Scientist: The binder covers an exposed strand and neighbouring helices on PaaJ, a bacterial phenylacetate-CoA oxygenase subunit.

The target is: MAGVVEVLAWLEDVKDPEIPVLSIIDLGIVRAVRQDDGRLTVVITPTYTGCPAMGVIESEIKAALHDHGIEQAAVEISLAPAWTTDWMTERGRQALLAYGIAPPVAGTCGVLPAALACPLCGSTRTSLLSRFGSTACKALYRCDDCREPFDHFKCH

The starting 80-residue minibinder is: GYELILENDKERVRIIVRDDYALYSKEDKEDVYFAPESPSPDSPTFIIERDGKTFKIILKPGSLEIDIPKGWKLISKREI

A model of the two together, with the target as the first chain:
């Protein structure tokens, strides 16, 4: 049976269906991976209550493990504590930035940041255009220096 | 990070703690990865809940705080 460290490496290939540059490891939804008596269990927390992507993510976890010879793995859903953008890894924040999305800023939940760095040019001269970007979890900004719009992944 | 060895009357566990994960190992039979309960660049916090027992760990610059379940003792703490 593969060890937990190998499983974590394999789970790096499972991506968020809405933001595919982010693995489920980088998004912080994988809370534990355990192996008991030859049974492997992956514990995940949804990004919000009733998230429809959780079924897809469960299926993708099982498929990734199956592709590595793990035929019988369990996926458990944990609802407490609730998922927070604070669980996102630094690698995940950098992946968002490289993709052109400004990552979540700690301490800004409920209040959109005034001085948000543009993911394209690095300028902090940015303006909010809309509290809702390409999805409800994002806001839309514009860089006042390079004039490009960009999404910001909101603090949750 | 740190390697911790803890035991009670019946069992012995090893916990490896780094900035972004904790790894719980029991008698070479079981490994469990835990993501941080409160990630932080300065004080990541981990709650390791297993088999009815809970270890709470706060990793700080140059030190570690641990809340050990009743009946358990920290046998060894090694910086790694």
């Amino acid at each position: 049976m593969a060890g937990v460290v190998e499983v974590l490496a394999w789970l790096e290939d499972v991506k968020d269906p809405e933001i595919p540059v982010l693995s489920i490891i980088d998004l912080g939804i994988v809370r534990a991976v355990r192996q008991d008596d030859g049974r492997l269990t992956v514990v995940i927390t949804p990004t919000y209550t009733g998230c429809p992507a959780m079924g897809v993510i469960e299926s993708e976890i099982k498929a990734a493990l199956h592709d590595h010879g793990i035929e019988q793995a369990a996926v458990e859903i944990s609802l407490a504590p609730a998922w927070t953008t604070d669980w996102m890894t630094e690698r995940g924040r950098q992946a968002l930035l490289a993709y052109g999305i400004a990552p979540p800023v700690a301490g800004t939940c409920g209040v959109l940041p005034a001085a948000l760095a543009c993911p394209l040019c690095g300028s902090t001269r940015t303006s909010l255009l809309s509290r809702f970007g390409s999805t409800a979890c994002k806001a839309l900004y514009r860089c006042d220096d390079c004039r490009e719009p960009f999404d910001h992944f909101k603090c949750h | 990070g740190y390697e911790l060895i803890l035991e009670n009357d019946k069992e012995r566990v090893r916990i490896i703690v780094r900035d972004d994960y904790a790894l719980y190992s029991k008698e070479d039979k079981e490994d469990v990865y835990f993501a941080p309960e409160s990630p932080s660049p300065d004080s990541p916090t981990f709650i390791i809940e297993r088999d009815g027992k809970t270890f709470k760990i706060i990793l700080k610059p140059g030190s570690l705080e641990i809340d050990i379940p009743k009946g358990w003792k920290l046998i060894s703490k090694r910086e790694i």

How do they meet?

Colleague: All structures and outcomes here come from computation, not measurement. Binder Tyr33 and Ala35 form backbone hydrogen bonds with target Val33 and Arg31. A binder loop reaches target Pro81 and Trp87, and binder Arg50 forms a salt bridge with target Asp36.

Scientist: Give a verdict on tryptophan in place of the binder's Ala35: tighter, looser or the same?

Colleague: Far looser, as predicted. Ala35 sits against target Arg31, and with tryptophan no reliable pose emerges. The large ring probably cannot fit where the backbones pair.

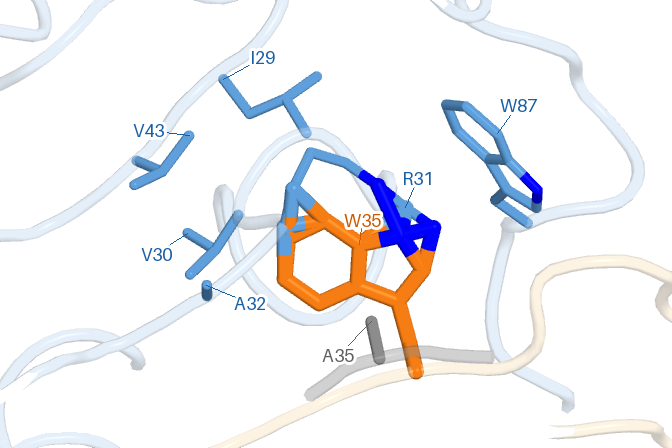
Tryptophan (orange) in place of Ala35 (gray), with target residues including Arg31 and Trp87 in blue. In every panel, a dashed line is a polar contact in that particular model; a bond that most other predictions lack is treated as absent in the text.

Scientist: With glycine in place of Asp31 and isoleucine in place of Pro39, would binding suffer?

Colleague: Yes, predicted binding suffers greatly. Asp31 rests on target Val4 and Pro39 on target Trp87, but the variant cannot be placed with confidence. Either swap might make the backbone too flexible.

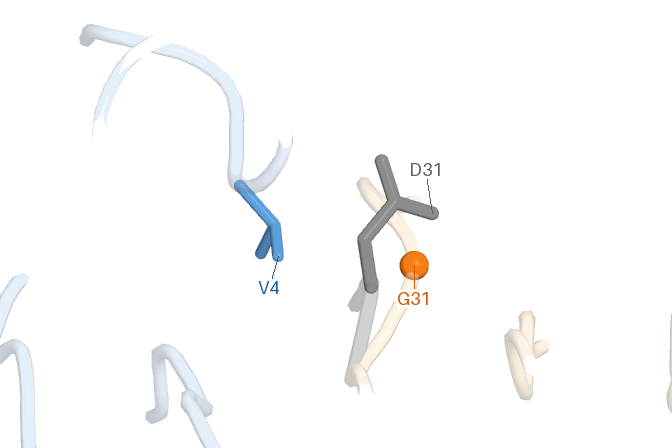
Glycine in place of Asp31, beside target Val4.

Scientist: Do tyrosines in place of Asp31 and Pro36 improve, impair or maintain binding?

Colleague: They likely impair it. The original residues touch target Val4 and Arg31, respectively. The new pose is too uncertain to explain the loss, and the starting design remains the current lead.

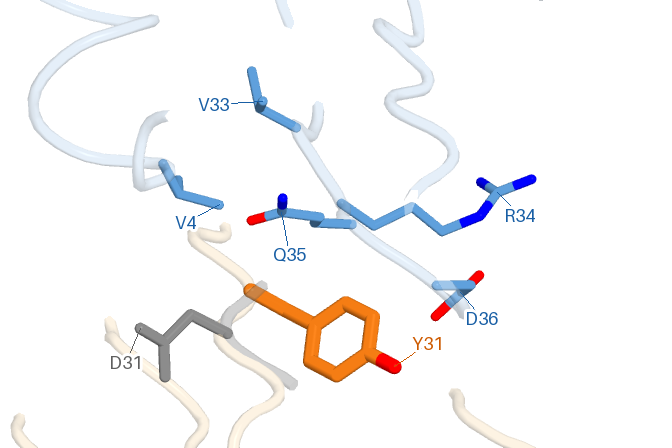
Tyrosine in place of Asp31, laid onto the earlier pose near target Val4 and Arg34.

Scientist: Could leucine in place of Phe34 boost affinity?

Colleague: Yes, a boost is predicted, and this becomes the current lead. Phenylalanine only grazes target Arg31 and Ala32, whereas leucine settles onto Ala32, perhaps because it is more compact. Binder Leu23 also gains target Val5, while binder Glu30 escapes the like charge of target Asp36 and binder Asp31 leaves target Val4.

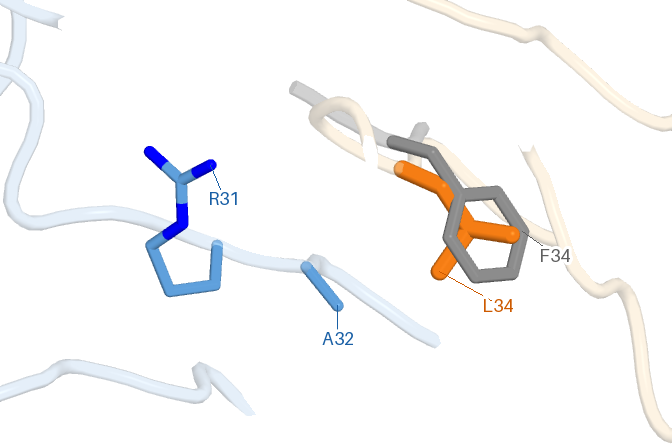
Leucine in place of Phe34, beside target Arg31 and Ala32.

Scientist: Histidine in place of Arg50: tighter, looser or the same?

Colleague: Looser, in the prediction. Arginine bonds to the backbone of target Gln35 and pairs with target Asp36. Histidine, shorter and mostly uncharged, makes no lasting contact.

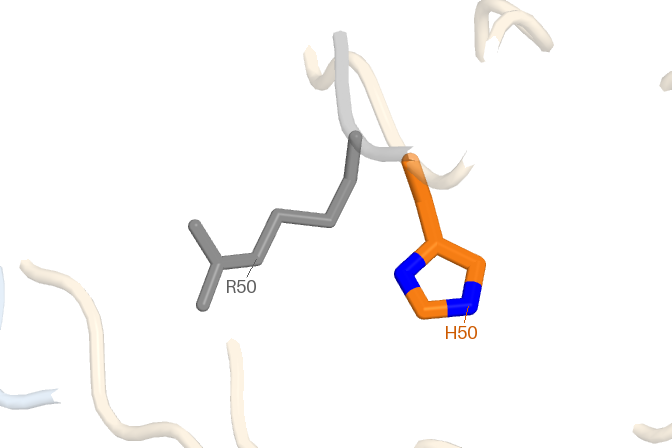
Histidine in place of Arg50, with the old binder laid onto the new pose and no target residue near enough to draw.

Scientist: Would binding suffer with methionine in place of Arg50?

Colleague: Yes, it is expected to. Methionine loses the same contacts despite being long and flexible, suggesting that this position needs arginine's charge and hydrogen-bond donors.

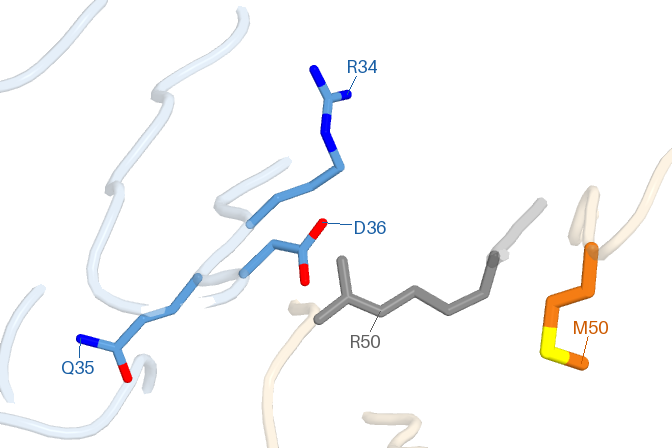
Methionine in place of Arg50, with target Arg34, Gln35 and Asp36.

Scientist: Estimate the effect of leucine in place of Tyr33 and isoleucine in place of Leu34.

Colleague: Predicted binding is maintained, and the current lead stays. Leu33 keeps the backbone bond to target Val33 and covers target Val4, Val5 and Leu8, while Ile34 only brushes target Ala32, where leucine rests. Small gains and losses may cancel.

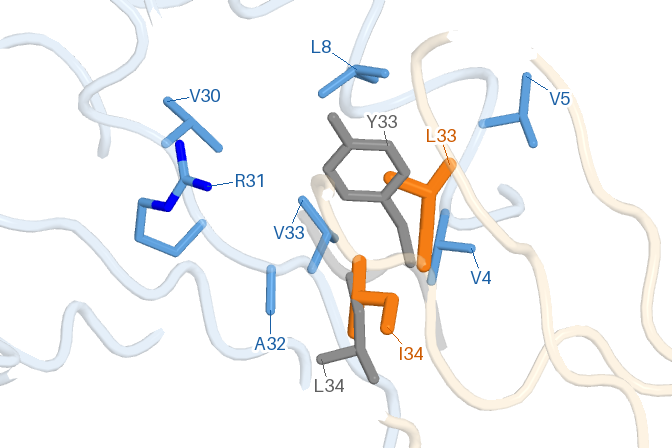
Leucine in place of Tyr33 and isoleucine in place of Leu34, near target Val4, Leu8 and Ala32.

Scientist: Could tyrosine in place of Glu37 and arginine in place of Pro41 boost binding?

Colleague: Yes, computed binding improves, and both swaps join the current lead. Tyr37 lies against target Pro81, which glutamate hardly reaches, and aromatic rings often suit proline. Position 41, previously out of contact, now approaches the like charge of target Arg93. Tyrosine seems the likelier contributor, but neither swap is isolated.

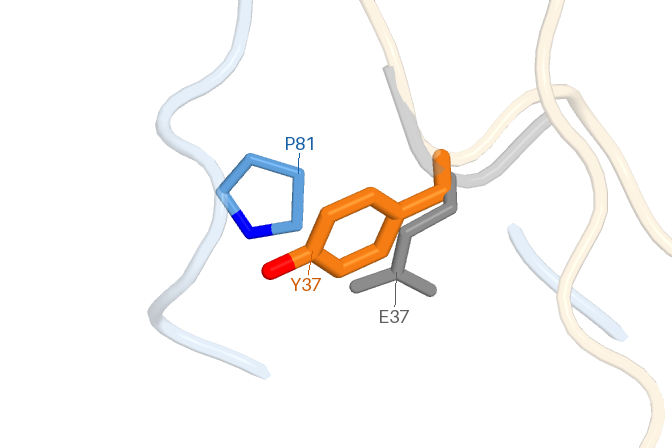
Tyrosine in place of Glu37, beside target Pro81.

Scientist: What is the verdict on leucines in place of Tyr33 and Ser38?

Colleague: Looser, by prediction. This time Leu33 loses tyrosine's packing against target Val4 and Leu8 and its backbone bond to target Val33. Leu38 loses serine's faint touch on target Trp87. Since Leu33 keeps that bond in the earlier variant, its effect may depend on its neighbours.

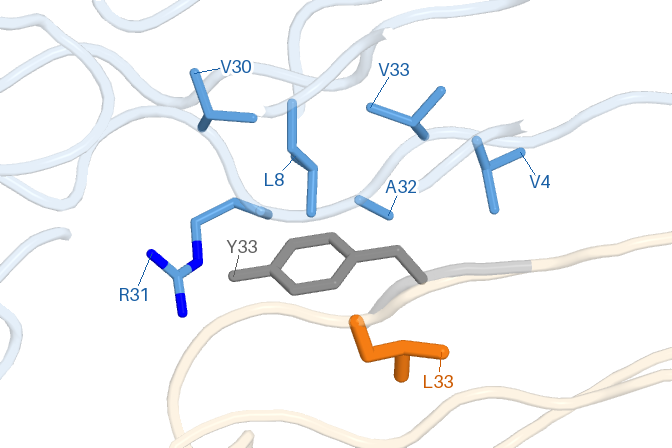
Leucine in place of Tyr33, with target Val4, Leu8, Ala32 and Val33.

Scientist: With proline in place of Ala35 and methionine in place of Pro36, would binding suffer?

Colleague: No, predicted binding improves greatly, making this the current lead. Pro35 still bonds to target Arg31 through its backbone, though alanine's backbone pairing is gone. Position 36 trades its bond to that arginine for packing against target Pro81 and Trp87, a nonpolar patch that plausibly suits flexible methionine. Binder Leu34, Pro39 and Arg41 also gain contacts with target Arg31, Asp86 and Met88, respectively.

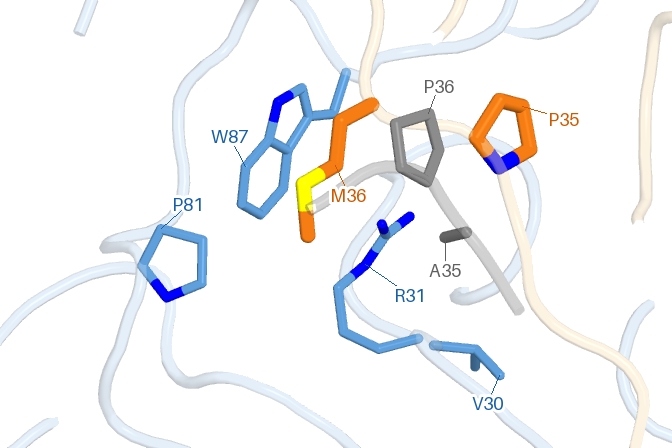
Proline in place of Ala35 and methionine in place of Pro36, with target Arg31, Pro81 and Trp87.

Scientist: Do glutamate in place of Asp28 and proline in place of Tyr37 improve, impair or maintain binding?

Colleague: They are predicted to impair it severely. Position 28 loses its backbone bond to target Asp37, and proline only skims target Trp87, where Tyr37 now rests. The binder shifts, and either swap could be responsible.

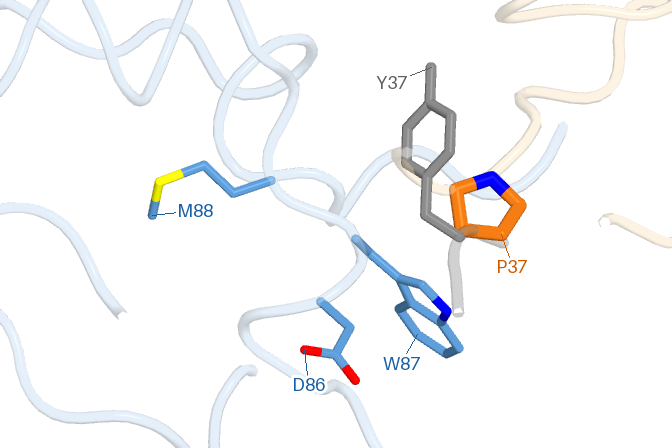
Proline in place of Tyr37, near target Asp86, Trp87 and Met88.

Scientist: Could proline in place of Met36 boost affinity?

Colleague: No, modelled affinity falls sharply. Proline retains target Trp87 but misses Pro81, and binder Arg41 loses its bonds to the target backbone at Asp86 and Met88. This single reversal shows that methionine matters alongside Pro35, probably through its reach.

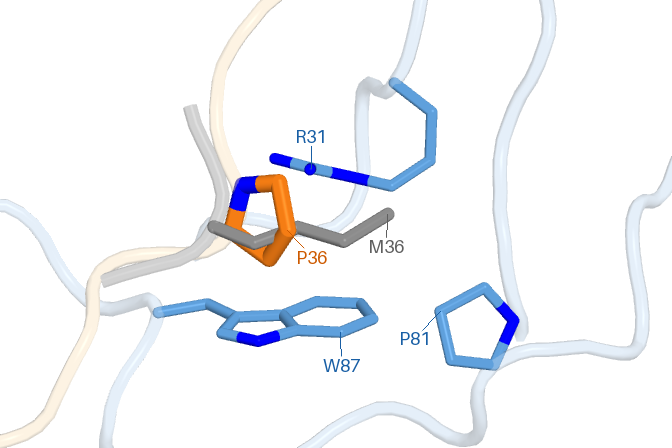
Proline in place of Met36, with target Arg31, Pro81 and Trp87.

Scientist: Arginine in place of Tyr21: tighter, looser or the same?

Colleague: About the same in the prediction, so the swap is not kept. Tyrosine's contact with target Val5 fades, and binder Glu30 leaves target Val4, suggesting that both contacts are dispensable.

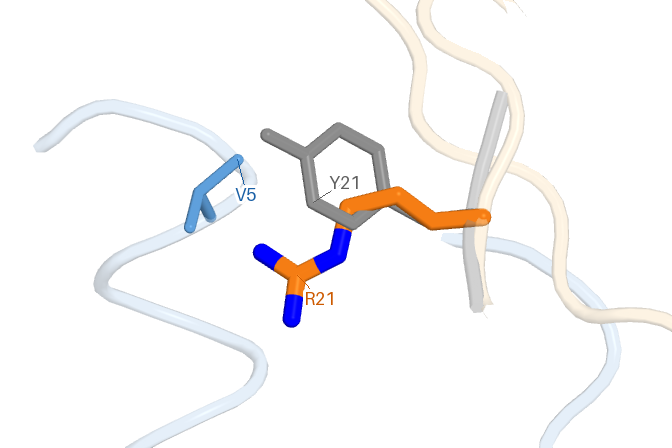
Arginine in place of Tyr21, beside target Val5.

Scientist: Would binding suffer with glutamates in place of Tyr33 and Arg50?

Colleague: Yes, heavily, according to the prediction. In the current lead, Tyr33 touches target Ala32 and hydrogen-bonds to target Arg34, while Arg50 pairs with target Asp36. The variant has no dependable pose. Lost packing and repulsion from that aspartate could both contribute.

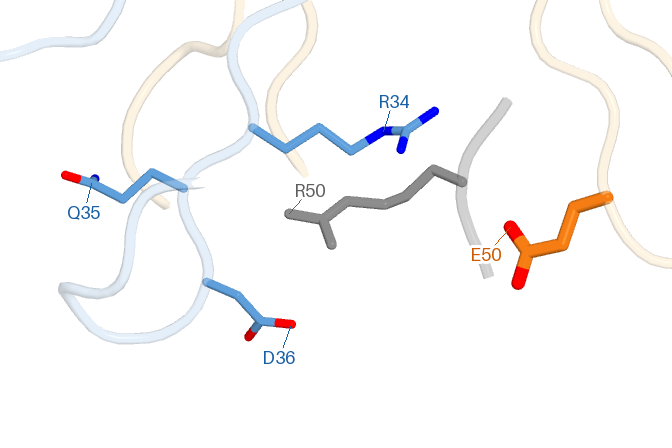
Glutamate in place of Arg50, laid onto the earlier pose near target Arg34, Gln35 and Asp36.

Scientist: Estimate the effect of methionine in place of Tyr37 and glutamate in place of Arg50.

Colleague: Computed binding is badly impaired. Methionine still touches target Trp87, but Glu50 pairs with target Arg34 instead of Asp36, and the binder moves. The new salt bridge apparently cannot make up for the old arrangement, though the swaps are not separated.

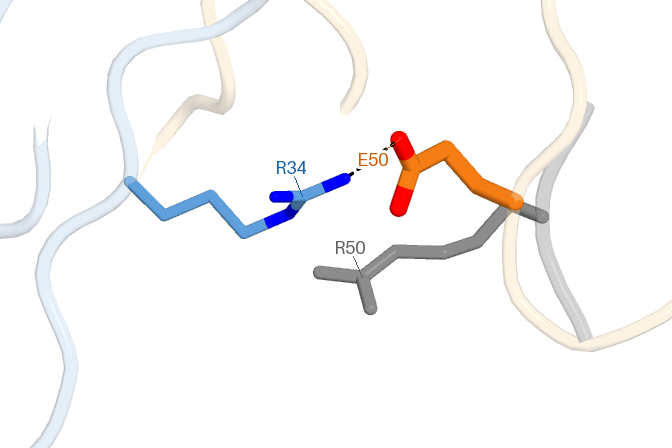
Glutamate in place of Arg50 near target Arg34, with the old binder laid onto the new pose.

Scientist: Could leucine in place of Glu30 boost binding?

Colleague: No, binding is expected to stay level, and Glu30 remains. Both residues lean on target Val4 and pair with the backbone of target Gln35, so the side chain seems secondary.

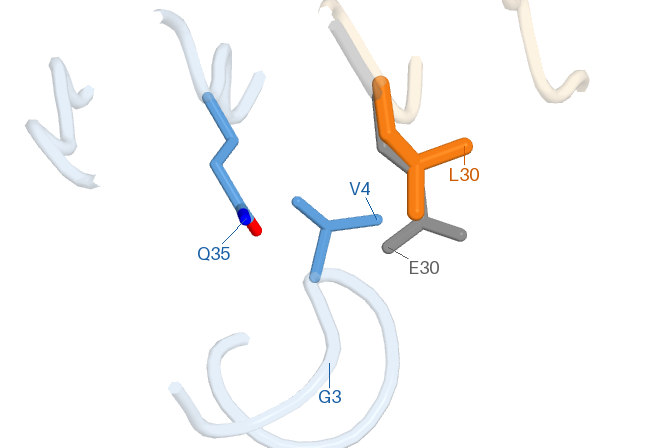
Leucine in place of Glu30, with target Gly3, Val4 and Gln35.

Scientist: Give a verdict on proline in place of Asp28.

Colleague: Far looser, as modelled. The backbone bond to target Asp37 disappears and the binder slips, with Asp31 replacing Glu30 opposite target Gln35. Proline's rigid ring and missing amide hydrogen may prevent the original pairing.

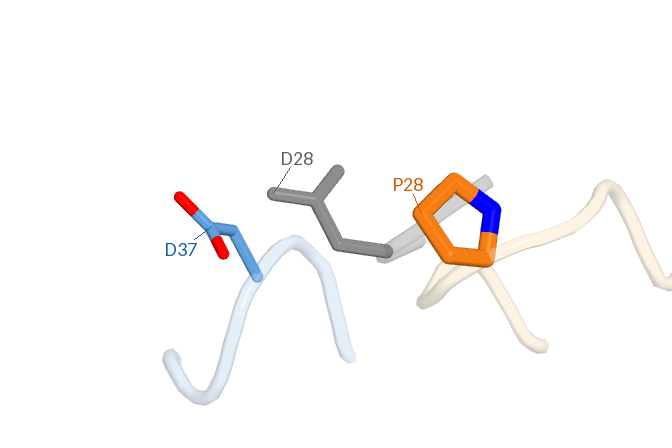
Proline in place of Asp28, beside target Asp37.

Scientist: With methionine in place of Asp28 and arginine in place of Val32, would binding suffer?

Colleague: Yes, a large loss is predicted, although their backbone bonds to target Asp37 and Val33 survive. Arginine brings a charge against target Val4, Val5 and Leu8, a greasy patch that probably prefers valine. Binder Tyr21 and Leu34 also lose packing, and the methionine may share the blame.

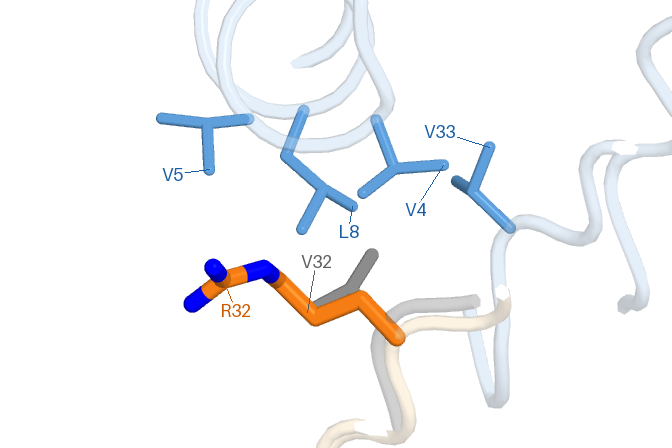
Arginine in place of Val32, with target Val4, Val5, Leu8 and Val33.

Scientist: Which design comes out best overall?

Colleague: The one carrying Leu34, Pro35, Met36, Tyr37 and Arg41, which has a confident modelled interface and is predicted to bind far better than the start.

Its sequence is: GYELILENDKERVRIIVRDDYALYSKEDKEDVYLPMYSPSRDSPTFIIERDGKTFKIILKPGSLEIDIPKGWKLISKREI

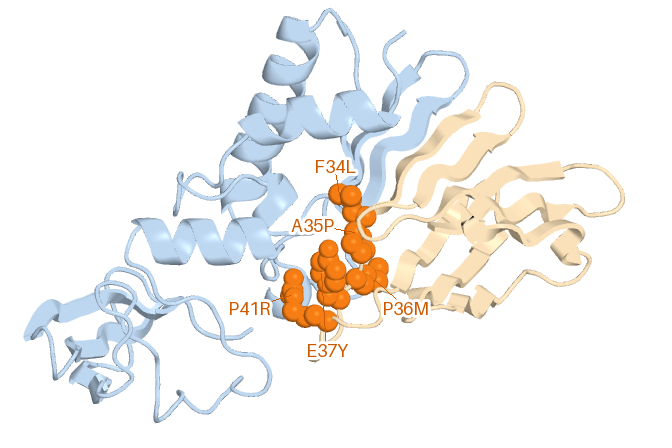
The final complex, with the target pale blue, the binder pale orange and the changed side chains as orange spheres.

Scientist: What does this target want from a binder?

Colleague: The predictions favor backbone pairing from binder positions 28, 30, 32 and 34 to target Asp37, Gln35, Val33 and Arg31. They favor modest nonpolar side chains at 32 and 34 against target Leu8, methionine at 36 spanning target Pro81 and Trp87, perhaps an aromatic ring at 37, and arginine at 50 for target Asp36. Binder positions 21 and 30 look tolerant. The things to avoid are bulk at 35, proline at 28 or 36, a neutral or acidic residue at 50 and, less certainly, charge at 32.